# Fitting a nanobody to a PRC-barrel protein

The target is a PRC-barrel domain containing protein from Bradyrhizobium, and the sequence used may be just one domain of it.

Target sequence: MQLVKHRAIVILREHVQAEAELVGRAAVLTDGTAGTVDGVFLDESHGLRISIRGHIGKWPISTIRMLQQ

Starting nanobody (VHH): QVQLVESGGGLVQAGGSLRLSCAASRRIFDEYNTAWFRQAPGKEREFVAKIYTLGGVTTYGDSVKGRFTISRDNAEYLVYLQMDSLKPEDTAVYYCAASRGIDGDRNPRYYDYWGQGTQVTVSS

The predicted pose of the binder on its target:
Amino acid sequence: MQLVKHRAIVILREHVQAEAELVGRAAVLTDGTAGTVDGVFLDESHGLRISIRGHIGKWPISTIRMLQQ
Amino acid sequence: QVQLVESGGGLVQAGGSLRLSCAASRRIFDEYNTAWFRQAPGKEREFVAKIYTLGGVTTYGDSVKGRFTISRDNAEYLVYLQMDSLKPEDTAVYYCAASRGIDGDRNPRYYDYWGQGTQVTVSS
Repeated sequence: MQLVKHRAIVILREHVQAEAELVGRAAVLTDGTAGTVDGVFLDESHGLRISIRGHIGKWPISTIRMLQQ
Repeated sequence: QVQLVESGGGLVQAGGSLRLSCAASRRIFDEYNTAWFRQAPGKEREFVAKIYTLGGVTTYGDSVKGRFTISRDNAEYLVYLQMDSLKPEDTAVYYCAASRGIDGDRNPRYYDYWGQGTQVTVSS
């Protein structure tokens, strides 16, 4: 029981860290979409997806072509 | 029905300190994660800090890291934002907000409950 809670905290911290590192950065995606990352999401197929300010979609992190700052 | 209520805002000199409180219903306090956002005139709402019920994990926006501390009072169902070394740039309306998940945690769109806001003004 306590080991499972520790694993959950580790997973939470990794997601929190990913959000801290990505949100606010400028990205250009493989489909040409460009803008500021404004969200990071867990994804069962791709690990993480991101959202871009002013756009509706959520993109797998693997589709980031350029990431600045 | 009011689910989150901020208090503790006011006028303070640069370099000073202020503590904000967010009172939550028991259900929200126990089941949701609480964050602070702020909004200055003419600007978009900015993520300030978040505390997670699991393990008391915390995270901070870059502009406040090292100066602000988020914490929980489990006995009183309160979330605090301790603001030290205040700067004029910290002047804003501060909002507490609650979300159930961890996705989009720095994006206001993914928060289910919001307080009314409390004004913090930091003068030179």

Residues are numbered sequentially along each chain, not by an antibody scheme. Every structure and outcome here is computed, with effects judged by comparing modelled interfaces and nothing measured.

The starting design holds the target with two loops. CDR2 lies along a helix, where the binder's Tyr52, Leu54, Val57 and Thr59 cover a mostly nonpolar face made of the target's Ala8, Ile9, Leu12, Arg13 and Val16. CDR3 spans that helix and a nearby strand. Its Ile102 and Asp103 sit between the target's His15 and Leu42, Gly104 pairs backbone to backbone with the target's Val40, and Asp105 and Arg106 meet the target's Glu19. The binder's Asn107 and Tyr110 lie against the strand.

Each variant makes one substitution in the working design, meaning the best design so far, and is compared with it.

## The face of the helix

What happens when Y52Q puts a glutamine into CDR2?

Prediction: This variant is expected to be a much weaker binder. The binder's Tyr52 rests on the target's Leu12 and Val16, and with glutamine the nanobody cannot be placed reliably. A flexible, polar amide is probably a poor replacement for a flat ring over these greasy side chains.

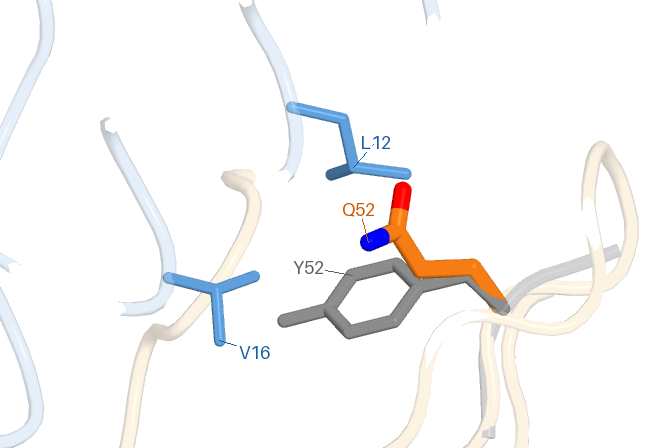
Y52Q laid onto the earlier design's pose near Leu12 and Val16, with the old side chain gray, the new one orange and the target's residues blue. Throughout, dashed lines are the polar contacts of just the one model drawn; the text goes by what most predictions agree on, which may be fewer bonds.

How does a larger ring, Y52W, fare at the same position?

Prediction: The modelled interaction gets weaker, though less severely than with glutamine. Tryptophan could in principle cover the target's Leu12 and Val16 as tyrosine does, but its placement is uncertain. Aromatic character may help here, while the wider indole may not fit the space.

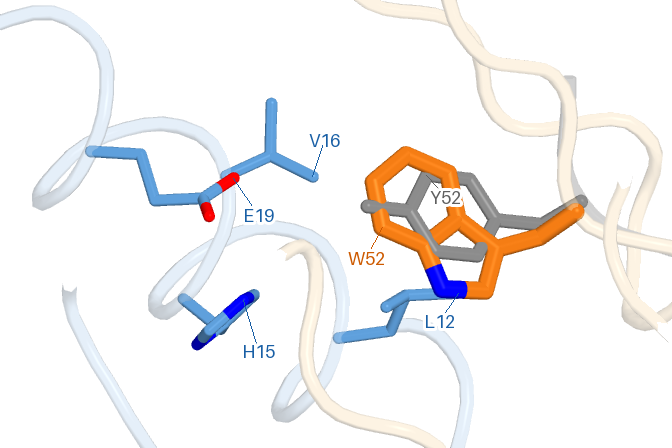
Y52W with the target's Leu12, His15, Val16 and Glu19.

What does R106N do in CDR3?

Prediction: It comes out far behind in the prediction. The binder's Arg106 lies across the target's Glu19, Ala20 and Val23 at the end of the helix, and its backbone forms a hydrogen bond to Glu19. Asparagine leaves the binding arrangement unresolved. It lacks both arginine's reach and its positive charge, and either could matter beside a glutamate.

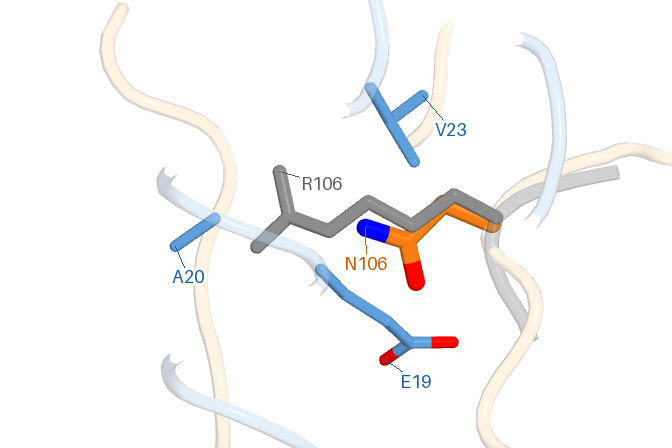
R106N with the target's Glu19, Ala20 and Val23.

Back in CDR2, what is the effect of L54Y?

Prediction: A much weaker binder is expected. The binder's Leu54 nestles among the target's Ala8, Ile9 and Leu12, near the start of the helix. No dependable complex emerges with tyrosine, whose long, rigid side chain and polar tip plausibly suit this nonpolar spot less than a compact, branched one.

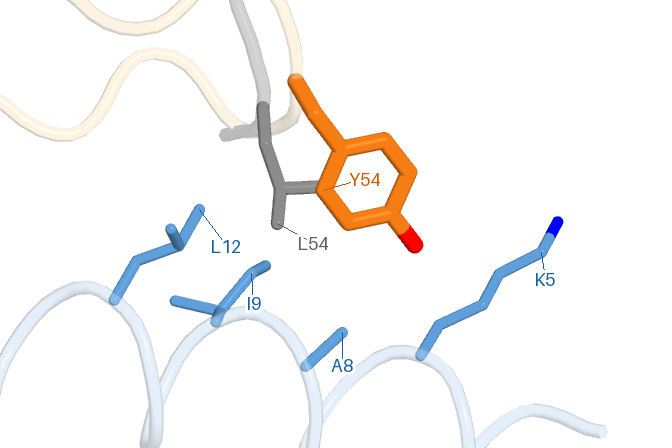
L54Y with the target's Lys5, Ala8, Ile9 and Leu12.

And L54F, the same ring without the hydroxyl?

Prediction: This variant falls behind the working design, by less than the tyrosine version. Phenylalanine keeps leucine's contacts with the target's Ala8 and Ile9, but reaches Lys5 and gives up Leu12. Together, the two variants suggest that a ring fits less well than leucine and that a hydroxyl adds to the cost.

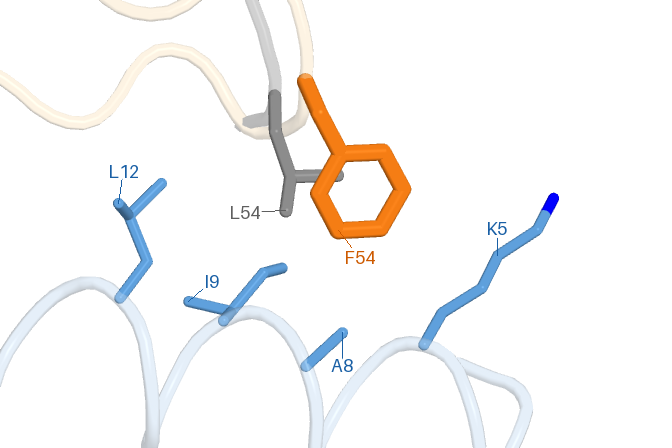
L54F with the target's Lys5, Ala8, Ile9 and Leu12.

## Glu19 and the CDR2 loop

What follows from reversing a charge in CDR3 with D105K?

Prediction: The modelled interaction weakens. The binder's Asp105 donates a backbone hydrogen bond to the target's Glu19 while holding its own negative charge close by, so lysine looks attractive on paper. Lys105 keeps that bond but makes no salt bridge. Elsewhere, the binder's Ile102 leaves the target's His15, and Asn107 loses its hydrogen bond to the backbone of the target's Asp38. The loop seems to shift without gaining anything from the new charge.

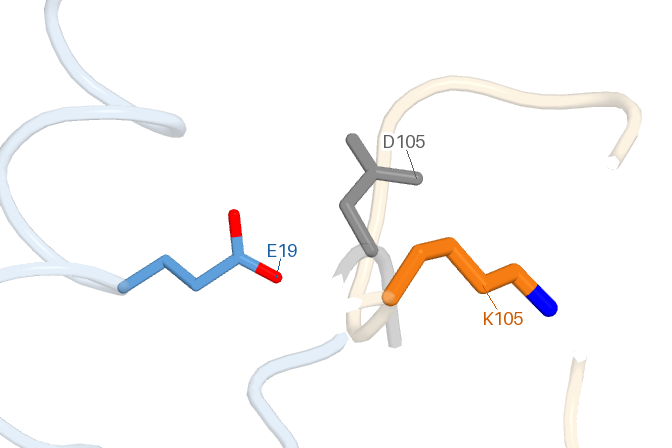
D105K beside the target's Glu19.

How does the design respond to T53W in CDR2?

Prediction: It is expected to be a weaker binder. The binder's Thr53 has no lasting contact with the target, yet tryptophan here makes the whole placement doubtful. The contacts do not explain this, though a bulky group between Tyr52 and Leu54 might disturb the loop that presents them.

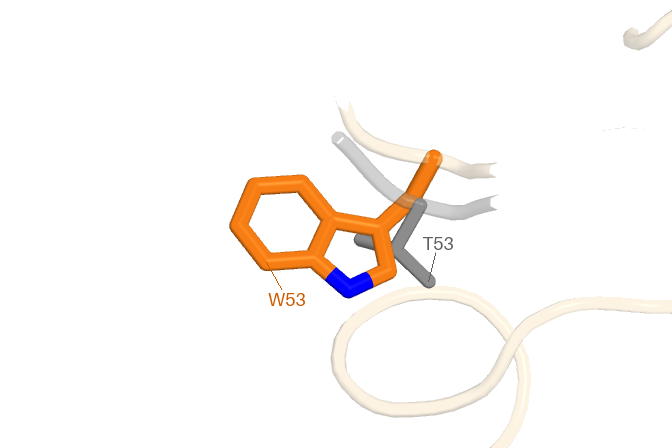
T53W, with no target residue close enough to be drawn.

What about a proline further along CDR2, T59P?

Prediction: The variant lands far behind. The binder's Thr59 leans on the target's Val16, and with proline there is no trustworthy model of the complex. Proline restricts the backbone and removes its amide hydrogen, so the cause may be a distortion of the nanobody more than a lost side-chain contact.

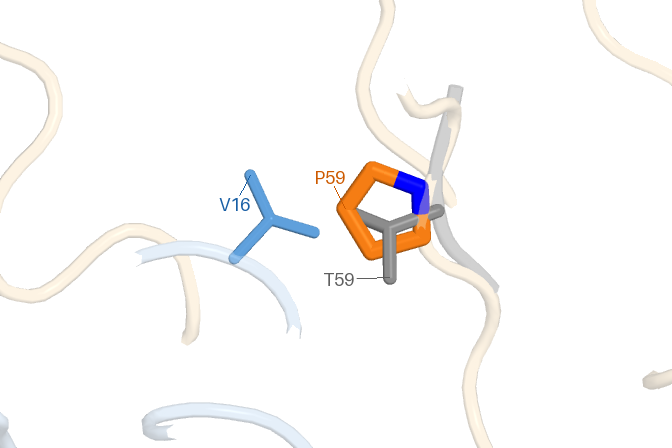
T59P laid onto the earlier design's pose, with the target's Val16.

How does R106E, a charge reversal in CDR3, compare?

Prediction: The modelled interaction gets much weaker. Where arginine covers the target's Glu19, Ala20 and Val23, glutamate yields no settled arrangement. It would bring another acid close to Glu19, but neutral asparagine also fares very poorly, so the loss of arginine itself is the likelier common cause.

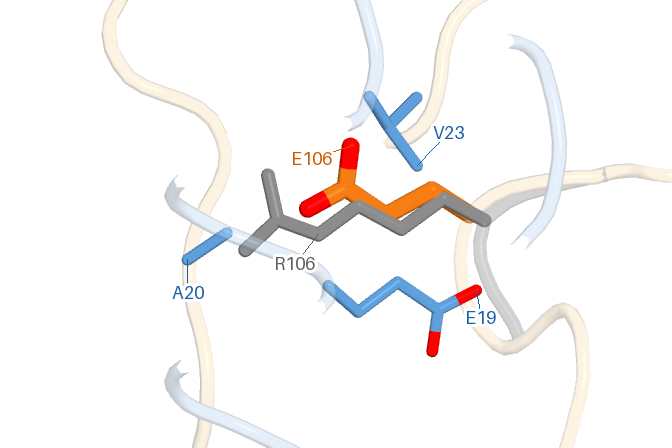
R106E laid onto the earlier design's pose, with the target's Glu19, Ala20 and Val23.

## The strand and the neighbouring helix

What does N107L change in CDR3?

Prediction: This variant is expected to be a stronger binder. The binder's Asn107 forms a hydrogen bond to the backbone of the target's Asp38, whereas leucine lies against Asp38 and Gly39. Glycine has no side chain, which leaves room for a nonpolar group to settle on the strand. That packing may be worth more than a hydrogen bond for which water can compete. N107L joins the working design.

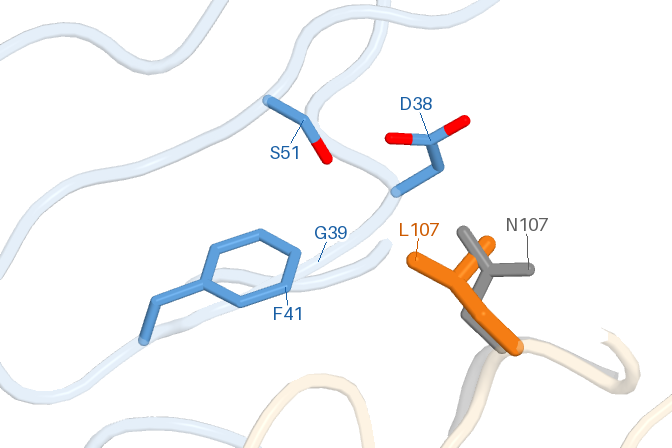
N107L with the target's Asp38, Gly39, Phe41 and Ser51.

What happens with methionine in CDR2, Y52M?

Prediction: It comes out far behind the updated working design. Tyrosine's contacts with the target's Leu12 and Val16 give way to an uncertain placement. Methionine is nonpolar, so greasiness alone appears insufficient. With glutamine and tryptophan also behind, this site seems to favor a ring of about tyrosine's size.

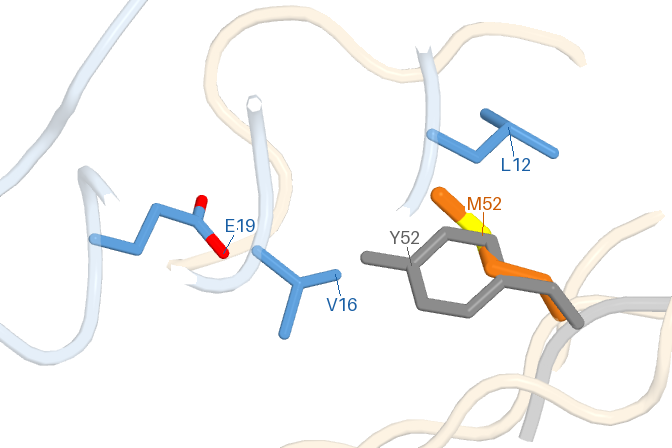
Y52M with the target's Leu12, Val16 and Glu19.

How does D105L, an uncharged replacement in CDR3, perform?

Prediction: The modelled interaction gets stronger. Leucine only grazes the target's Glu19, giving up aspartate's backbone hydrogen bond but also removing the like charge. Glu19 now forms a salt bridge with the binder's Lys50, and the binder's Val57 gains contact with the target's Val16. Meanwhile, the binder's Arg106 loses its backbone bond to Glu19 and its contact with Ala20, and Ile102 moves off the target's His15.

Removing the acid cannot be the whole explanation, since lysine removes it too. A reasonable inference is that a neutral residue lets Glu19 pair with Lys50, while another positive charge does not. D105L is carried forward.

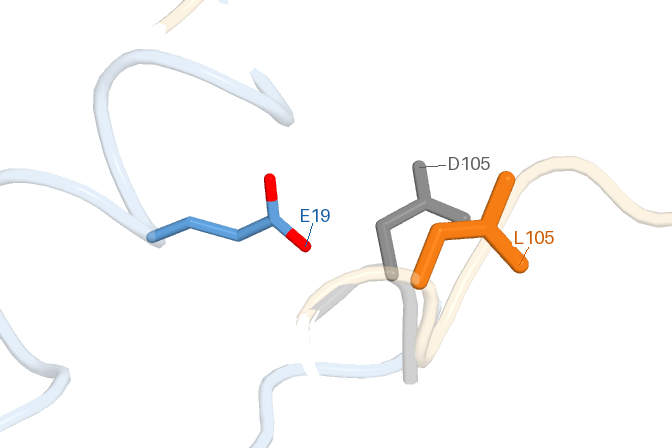
D105L beside the target's Glu19.

What comes of removing a CDR3 side chain with Y110G?

Prediction: The expected binding is essentially unchanged. The binder's Tyr110 touches the target's Phe41, and glycine makes no persistent contact. That aromatic pairing apparently adds little, perhaps because other CDR3 residues also cover Phe41. With nothing gained, the working design keeps Tyr110.

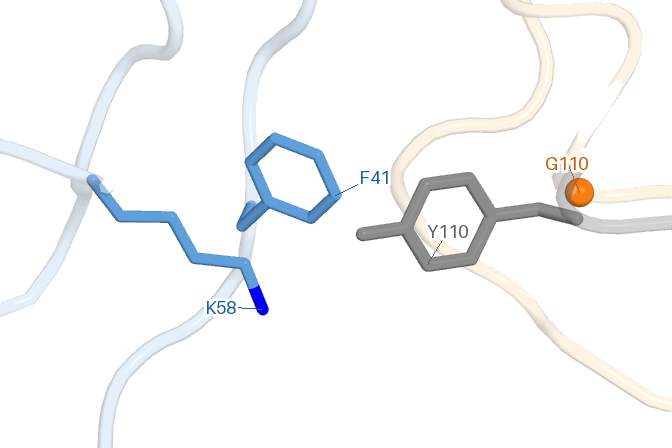
Y110G with the target's Phe41 and Lys58.

## Around Val16 and His15

What does the same trimming do in CDR2, as T59G?

Prediction: The variant comes out ahead. Threonine presses on the target's Val16, while glycine hardly reaches it. The binder's Tyr52 and Val57 also lose touch with Val16, and Leu54 drops a contact with the target's Lys5, so the contacts do not account for the gain. Glycine may give the backbone useful freedom, which would fit the poor showing of rigid proline here. T59G stays in the working design.

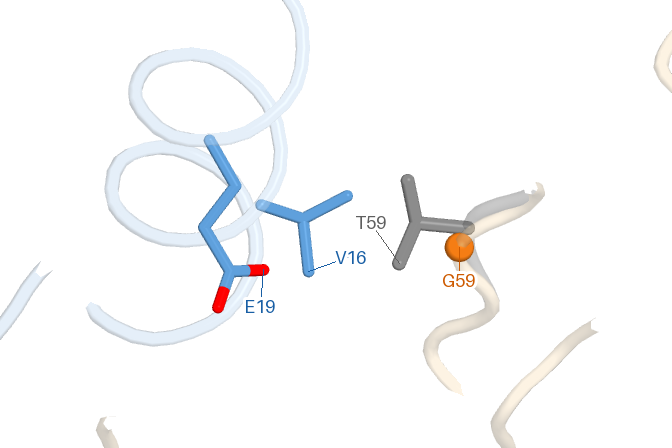
T59G with the target's Val16 and Glu19.

How does V57W in CDR2 turn out?

Prediction: It is expected to be a much weaker binder. The binder's Val57 sits on the target's Leu12 and Arg13. Tryptophan keeps both, adds packing against Ile9 and forms a hydrogen bond to that residue's backbone. The binder's Tyr52 and Arg106 also reach the target's Val16 and Val23, respectively. However, the binder's Leu54 comes off the target's Ala8, and Leu107 comes off Gly39. The large ring may tilt the nanobody out of its preferred seat, so added contacts need not mean a better fit.

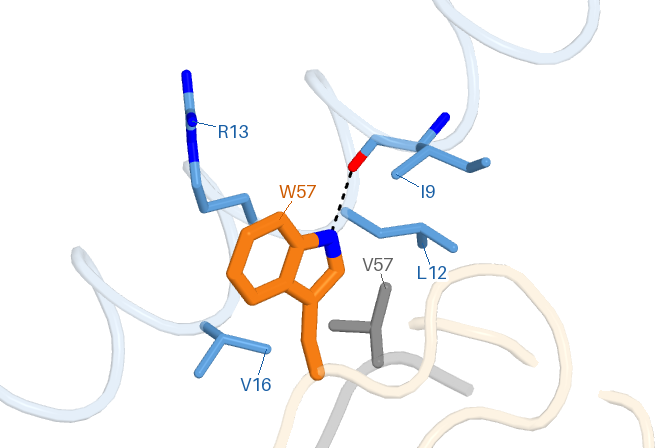
V57W with the target's Ile9, Leu12, Arg13 and Val16.

What is the result of D103Y in CDR3?

Prediction: The modelled interaction is weaker. In the working design, the binder's Asp103 lies against the target's His15 and Phe41 and forms a hydrogen bond to the backbone of Leu42. Tyrosine touches the same residues but loses the bond. The binder's Ile102 also lets go of the target's Leu12 and Leu42, and Leu107 leaves Gly39. Added contacts from Tyr52 to the target's Val16 and from Arg106 to Val23 do not compensate. The small carboxylate probably anchors the loop in a way the ring cannot.

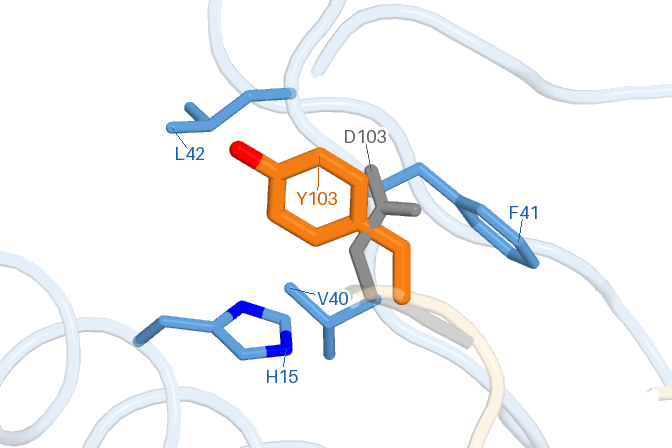
D103Y with the target's His15, Val40, Phe41 and Leu42.

## What this target wants

The best design overall combines N107L, D105L and T59G. It has a confidently modelled interface and is predicted to be a much stronger binder than the starting nanobody.

Final sequence: QVQLVESGGGLVQAGGSLRLSCAASRRIFDEYNTAWFRQAPGKEREFVAKIYTLGGVTGYGDSVKGRFTISRDNAEYLVYLQMDSLKPEDTAVYYCAASRGIDGLRLPRYYDYWGQGTQVTVSS

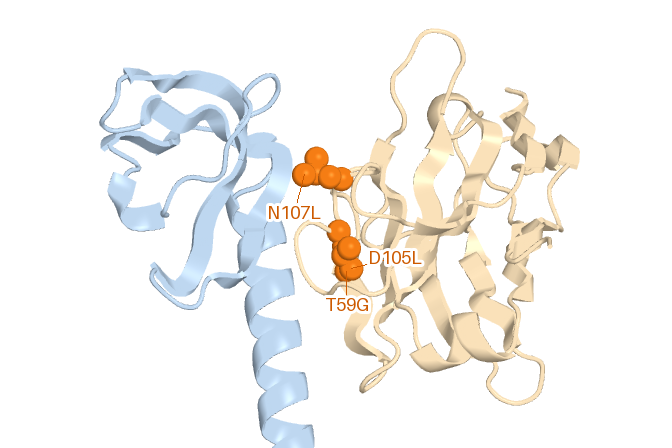
The whole final complex, with the target pale blue, the binder pale orange and the side chains that differ from the start as orange spheres.

Along the target's helix, the predictions favor closely fitted nonpolar groups around Leu12: tyrosine at binder position 52, leucine at 54 and valine at 57, with Ile102 bridging to Leu42. Glycine is preferred at 59, and covering Val16 appears optional.

On the target's strand, they favor Asp103 bonded to the Leu42 backbone and Leu107 lying over Asp38, Gly39 and Phe41. The backbone pairing of Gly104 with Val40 is present from start to finish, though untested, while the Tyr110 ring appears dispensable. Around the target's Glu19, the preferred arrangement is a salt bridge from the binder's Lys50, arginine at 106 and neutral leucine at 105.

The predictions argue against larger aromatics at binder positions 52, 53, 54, 57 and 103, flexible replacements for Tyr52, proline at 59, aspartate or lysine at 105, and shorter polar or acidic residues in place of Arg106.